The target, a response regulator of citrate/malate metabolism from Haloferacaceae (possibly one domain of it): MERERDKHGQYSSQITLEDVLDVLSSADTPVLTAKHVADALDCSSESARQKLHQLHEEGRVGKMDVGARAVVWWPAE

The starting design, a 75-residue minibinder: SIEEIERKIERAMEEVLEEYEPTGSINEALREFFRRVEEIIEEEANPDYDEEFAERLAEFIISASRRLQERLRAR

The predicted pose of the binder on its target:
Amino acid sequence: MERERDKHGQYSSQITLEDVLDVLSSADTPVLTAKHVADALDCSSESARQKLHQLHEEGRVGKMDVGARAVVWWPAE
Amino acid sequence: SIEEIERKIERAMEEVLEEYEPTGSINEALREFFRRVEEIIEEEANPDYDEEFAERLAEFIISASRRLQERLRAR
Repeated sequence: MERERDKHGQYSSQITLEDVLDVLSSADTPVLTAKHVADALDCSSESARQKLHQLHEEGRVGKMDVGARAVVWWPAE
Repeated sequence: SIEEIERKIERAMEEVLEEYEPTGSINEALREFFRRVEEIIEEEANPDYDEEFAERLAEFIISASRRLQERLRAR
């Protein structure tokens, strides 16, 4: 986990895009849900989804909607 | 029904296994599998989908994709 400091030495507790990619890449399954990523990183599901959506916008992960309330994610090679 | 969707997903897995070229990318085979799964879900779209349905289906898809990956690697 990487933390940035501002000019006053305060830490950001935000997970990184690389943290999320590492979880997906090291998983023993080809796909995971955002909940699984959040559990692995000990963060909120909302934080994990935010990063997953950003990675998707950058073309670094794929996703598939599963009904109205679930999404599965995978790393783009 | 969810059982029908699950059977269609299993069939898609078997079809990808038959169509997978030995020199082809496992990731390409997995992507084709997910394209077919997405089509199955879209065709079976139903106002009756609920949270329990989505969770069961997500779990099944995770399991199926792991099994497909293992079978592709075993070739």

The site was made largely of target loops and strands. The binder's second helix laid Leu30, Phe34, Val37, Glu38 and Ile41 across target Pro30, Val31, Trp74, Met64 and Val66, while its Asn27 hydrogen-bonded to target Glu77. The third helix covered target Thr29 and much of the same nonpolar surface. All structures and binding effects described here were predicted by computation, and none is an experimental finding.

In round 1, with Ile62Val/Ser65Met, the predicted association with the target deteriorated. Both replacements lay in the third helix. Val62 kept the contacts with target Thr29 and Val31 and added Leu32 and His36, while Met65 reached beyond target Pro30 to Val31. Touching more residues did not amount to a better fit, and the starting design was retained.

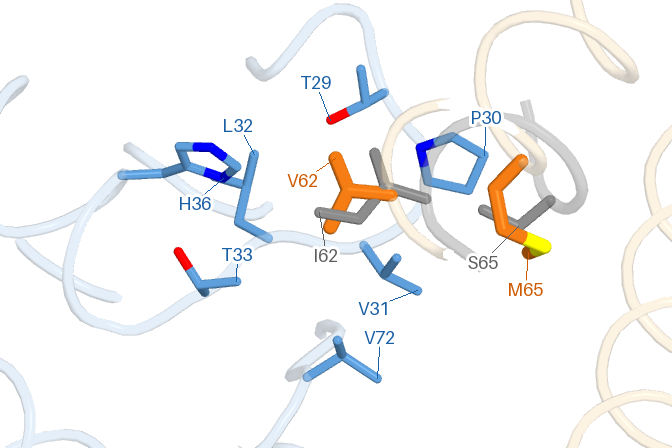
Ile62Val/Ser65Met near target Thr29, Pro30, Val31, Leu32 and His36, with old side chains in gray, new ones in orange and target residues in blue. In every panel, a dashed line is a polar contact in that particular model; a bond that most other predictions lack is treated as absent in the text.

When Glu51Met was applied in round 2, computed binding stayed about flat. This third-helix glutamate had only grazed target Arg69, whereas methionine rested against it. The closer packing may have been offset by the loss of a negative charge near arginine. The replacement was not kept.

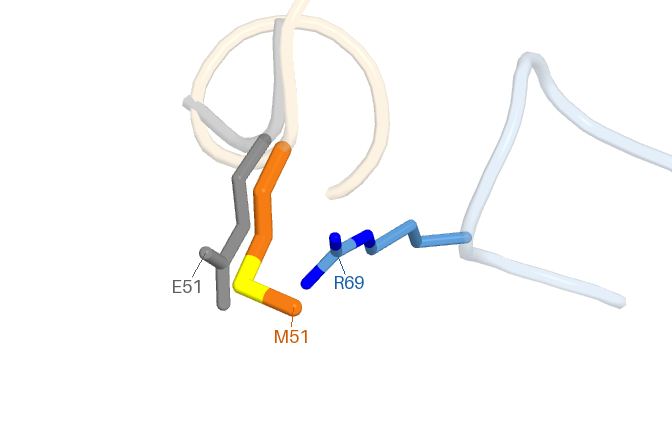
Glu51Met beside target Arg69.

Once the binder took on Arg31Val in round 3, its expected engagement was impaired. Arg31, in the second helix, had brushed target Trp74, but valine made no lasting contact. Its shorter reach or its poorer helix-forming tendency could have been responsible, and arginine stayed.

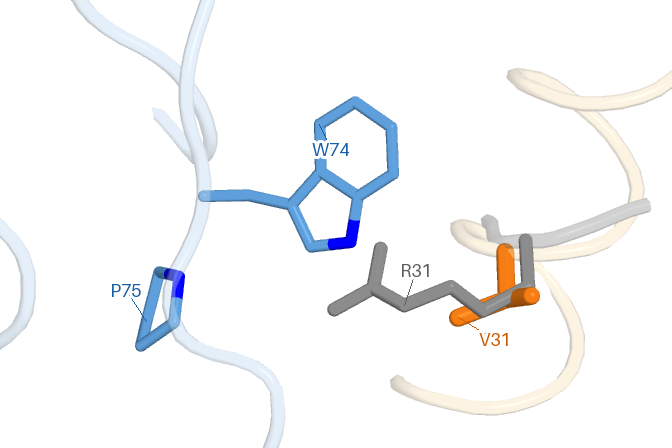
Arg31Val with target Trp74 and Pro75.

In round 4, the binder bearing Gln69Arg was predicted to engage the target more tightly than the starting design. Glutamine, late in the third helix, had leaned on target Pro30. Arginine kept that contact, added Thr29 and hydrogen-bonded to the backbone of target Asp28. Its length probably let it pack along the loop while offering a donor to a carbonyl oxygen. This became the best design so far.

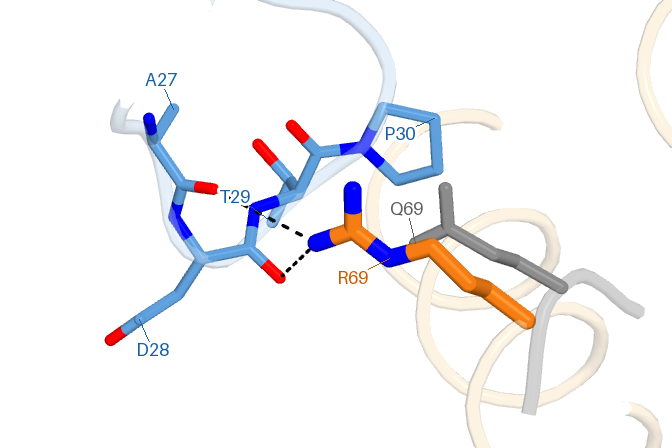
Gln69Arg beside target Ala27, Asp28, Thr29 and Pro30.

With Ala54His in round 5, the modelled association improved. The small alanine in the third helix had scarcely reached target Val66, Arg69 and Ala70. Histidine settled against target Gly67 and Arg69 and hydrogen-bonded to the backbone of Ala68, suggesting that a polar ring suited this loop. Elsewhere, binder Arg31 came to rest on target Trp74. His54 was carried forward.

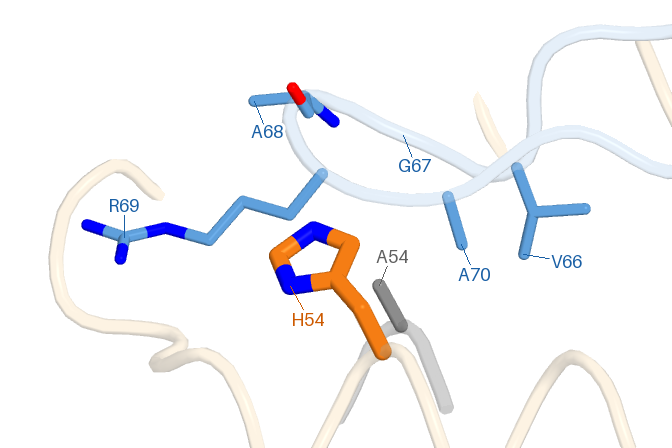
Ala54His at the target stretch from Val66 to Ala70.

When Ile41Val was applied in round 6, predicted binding remained roughly level. Both side chains reached target Val66 from the second helix, so the extra carbon of isoleucine appeared to matter little. With no clear gain, Ile41 was retained.

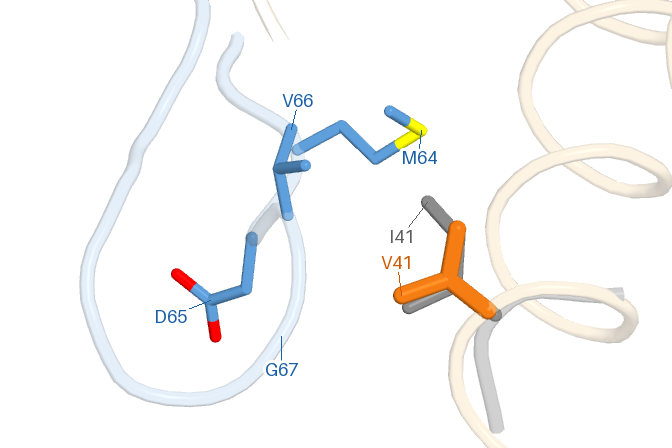
Ile41Val with target Met64, Asp65, Val66 and Gly67.

In round 7 the binder took on Ser65Met alone, and its computed engagement was severely impaired. Serine had sat against target Pro30, and methionine extended to Val31 as well. Although some packing was gained elsewhere, binder His54 lost its hydrogen bond to target Ala68 and its contact with target Arg69, and binder Arg31 left Trp74. A bulky side chain in a tight space may have shifted the whole binder. The replacement was discarded.

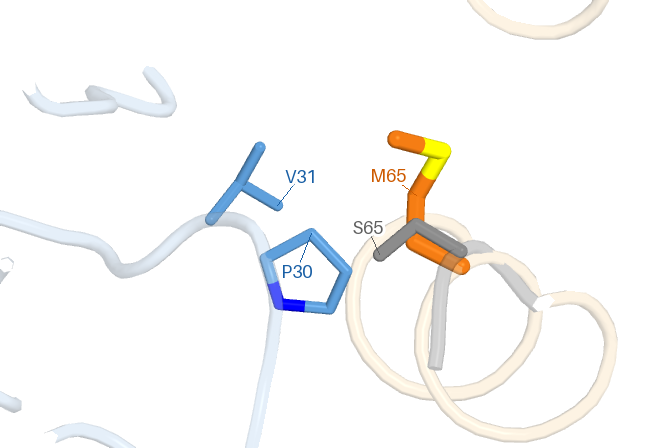
Ser65Met beside target Pro30 and Val31.

The binder bearing Phe34Arg/Pro47Glu, in round 8, was modelled as engaging more tightly than the best design so far. In the second helix, Phe34 had lain on target Val31 and Met64, whereas Arg34 lay on Met64 and Trp74, an aromatic ring of the kind that can attract a positive side chain. Glu47, in a binder loop, just brushed target Ala68, where proline had made no stable contact.

Binder Arg31 also traded Trp74 for a salt bridge with target Glu77, and binder Arg69 gained a hydrogen bond to the backbone of target Ala27. Against this, binder His54 lost its backbone hydrogen bond and Ile61 left target Met64. Both replacements were carried forward, though this round could not divide the credit.

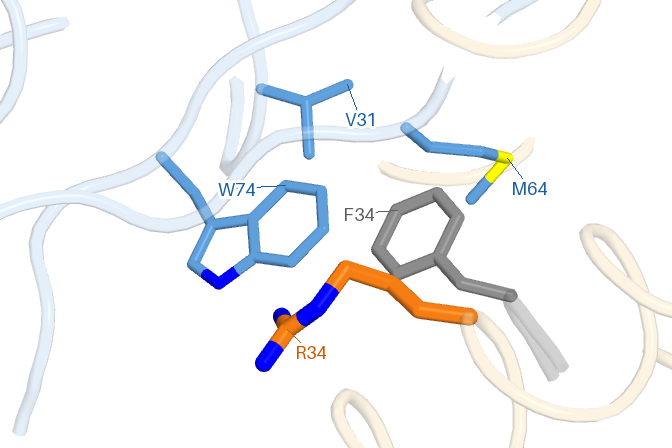
Phe34Arg among target Val31, Met64 and Trp74.

With Asp50Pro/Glu59Ile in round 9, the predicted association seemed to hold. Loop residue 50 gave up a faint contact with target Arg69, and third-helix residue 59 lost its hydrogen bond to target His36. Meanwhile, binder His54 regained its bond to target Ala68 and Ile62 reached target Val72. The lost contacts were perhaps minor, or else compensated. Neither replacement was kept.

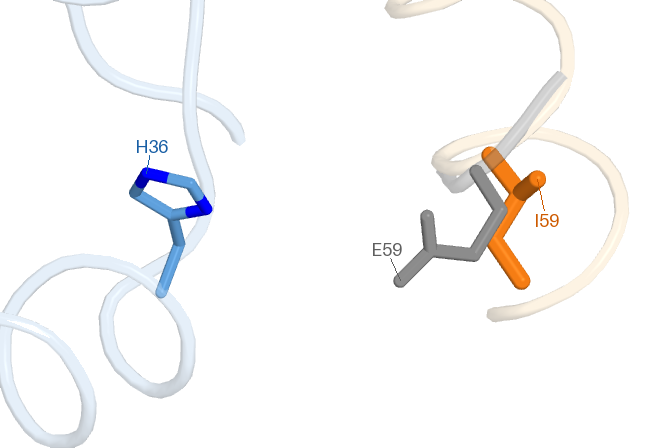
Glu59Ile beside target His36.

When Arg34Tyr was applied in round 10, computed binding went down. Tyrosine still met target Trp74 but exchanged Met64 for Val31. Despite gains at binder His54 and Ile61, the salt bridge to target Glu77, the hydrogen bond to target Ala27 and the packing of binder Glu51 on target Arg69 disappeared. Touching Trp74 was apparently not sufficient, and Arg34 stayed.

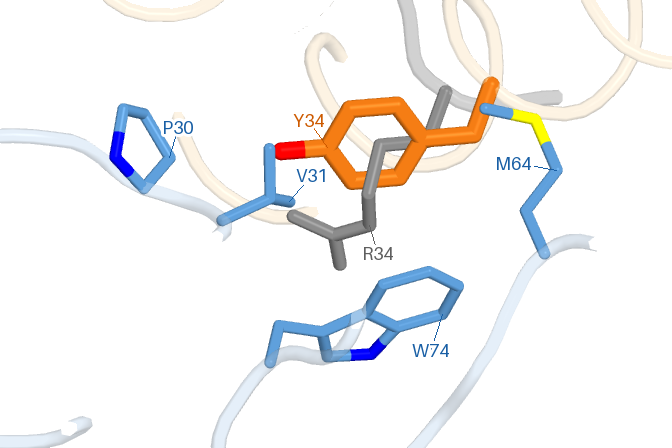
Arg34Tyr with target Pro30, Val31, Met64 and Trp74.

Once the binder took on Glu38Gln/Ala45Val in round 11, its expected engagement was enhanced. Gln38, in the second helix, lay against target Met64 as glutamate had, and loop residue Val45 made a new, glancing contact with target Gly67. Binder His54 recovered its hydrogen bond to target Ala68 but no longer packed against that residue, while Arg34 left target Met64 and Glu51 drew back from target Arg69. These contacts did not clearly explain the gain, although a neutral amide may sit more easily beside methionine than a charge does. The pair was carried forward.

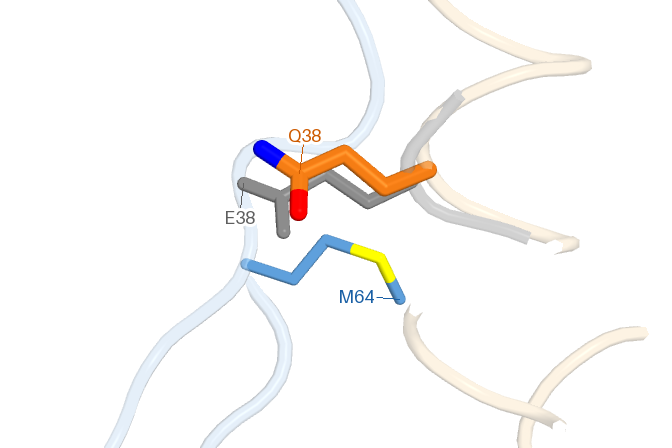
Glu38Gln beside target Met64.

In round 12, the binder bearing Arg34Met was predicted to engage less tightly than the best design so far. Methionine left target Trp74 for Val31 and Met64, and renewed packing by binder Glu51 and Ile61 did not make up the difference. Since tyrosine had also fallen short, the positive charge of arginine near Trp74 was a plausible advantage. Arg34 was retained.

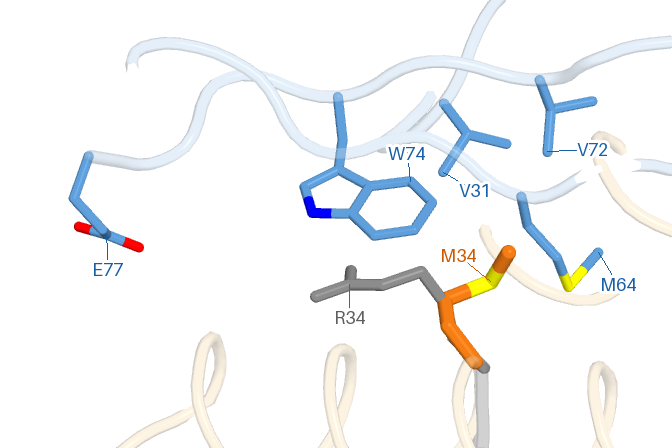
Arg34Met with target Val31, Met64, Val72, Trp74 and Glu77.

With Arg34Phe/Glu51Tyr in round 13, the modelled association deteriorated. The restored phenylalanine, like methionine, lay on target Val31 and Met64 instead of Trp74, while Tyr51 made firmer contact with target Arg69 than glutamate had. The result fitted a preference for arginine at position 34, though Tyr51 could have contributed. Both replacements were dropped.

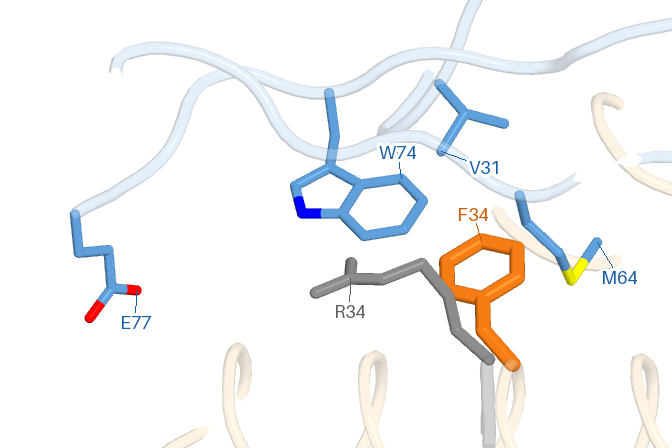
Arg34Phe with target Val31, Met64, Trp74 and Glu77.

When Ile41Leu/Ser65Asp was applied in round 14, predicted binding fell sharply. Leu41 kept target Val66 and added Met64, and other packing appeared elsewhere. However, residue 65 moved from target Pro30 to Val31, and binder Leu30 lost Pro30 too. Burying a carboxylate against nonpolar residues is costly, which made Asp65 the likelier cause, although it was not tested alone. The pair was rejected.

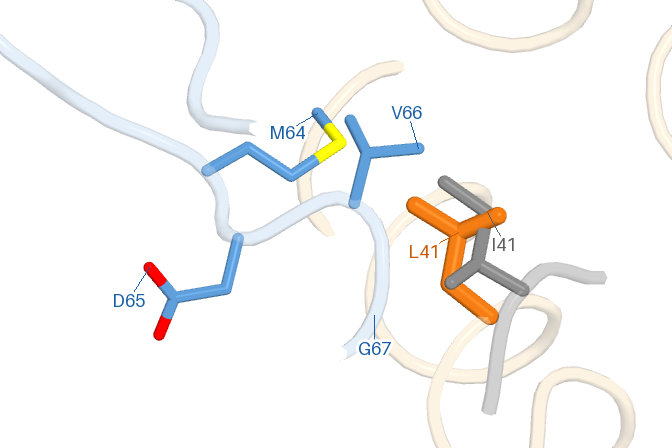
Ile41Leu with target Met64, Asp65, Val66 and Gly67.

In round 15 the binder took on Ile61His/Arg66Lys, both in the third helix, and its computed engagement was impaired. Lys66 kept the contact with target Thr29 and formed a salt bridge with Asp28. His61 met target Met64 where isoleucine had met Val66, and binder Val37 lost its hold on Met64. A polar ring in this hydrophobic cluster may have cost more than the salt bridge returned. Neither replacement was kept.

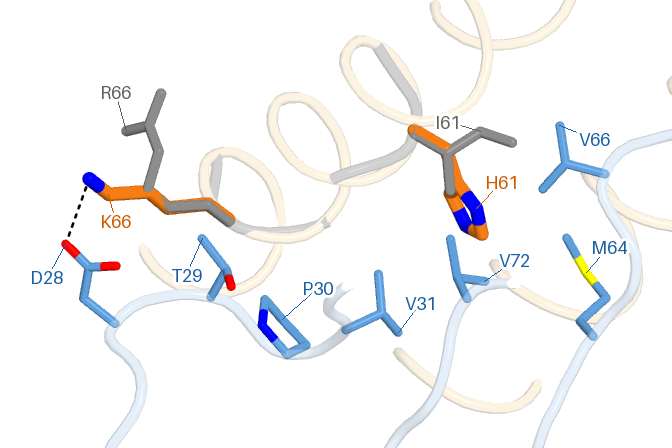
Ile61His/Arg66Lys with target Asp28, Thr29, Met64 and Val66.

The binder bearing Gln38Val/Ser65Met, in round 16, was expected to engage less tightly than the best design so far. Val38 preserved the contact with target Met64, which binder Arg34 also regained, and Met65 again spread over target Pro30 and Val31. Round 7 pointed to methionine as the probable liability, while the effect of valine remained unresolved. The pair was set aside.

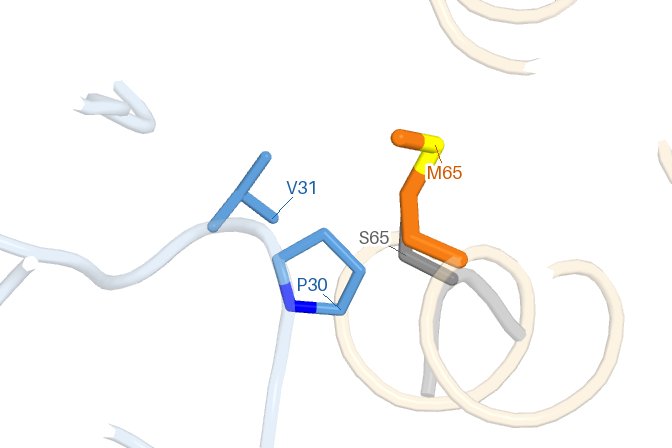
Ser65Met with target Pro30 and Val31.

The best design overall came from round 11. It carried Phe34Arg/Glu38Gln/Ala45Val/Pro47Glu/Ala54His/Gln69Arg and was predicted to bind far better than the start, with a confidently modelled interface.

Its sequence: SIEEIERKIERAMEEVLEEYEPTGSINEALREFRRRVQEIIEEEVNEDYDEEFHERLAEFIISASRRLRERLRAR

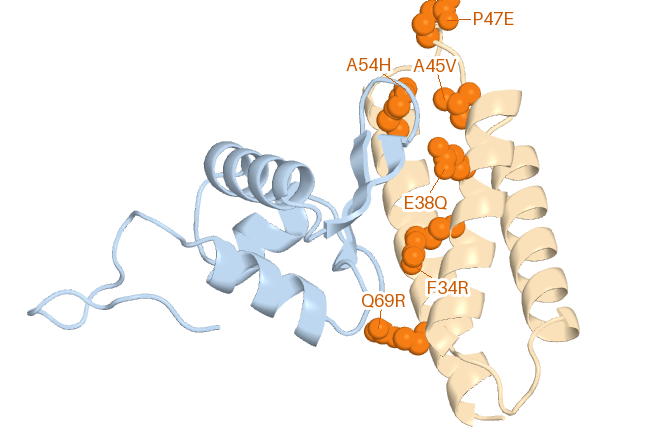
The whole final complex, with the target in pale blue, the binder in pale orange and side chains that differ from the start as orange spheres.

For this target, the predictions favored a hydrophobic center bordered by polar side chains with good reach. In the center, binder Leu30 and Ile62 covered the target loop around Pro30 and Val31, while binder Val37, Ile41, Leu57 and Ile61 covered target Met64 and Val66. At the border, the clearest gains came from binder His54 and Arg69, each packing on a target loop and hydrogen-bonding to its backbone. Arginine was also preferred at binder positions 31 and 34, facing target Glu77 and Trp74 respectively. Binder Gln38, Val45 and Glu47 were supported only as members of pairs.

The predictions also favored a small, uncharged serine at binder position 65, against target Pro30. They argued against methionine there and against uncharged replacements for Arg34, and less certainly against aspartate at 65 or histidine at 61. Added contacts alone were a poor guide, since several side chains that touched more of the target came with weaker predicted binding.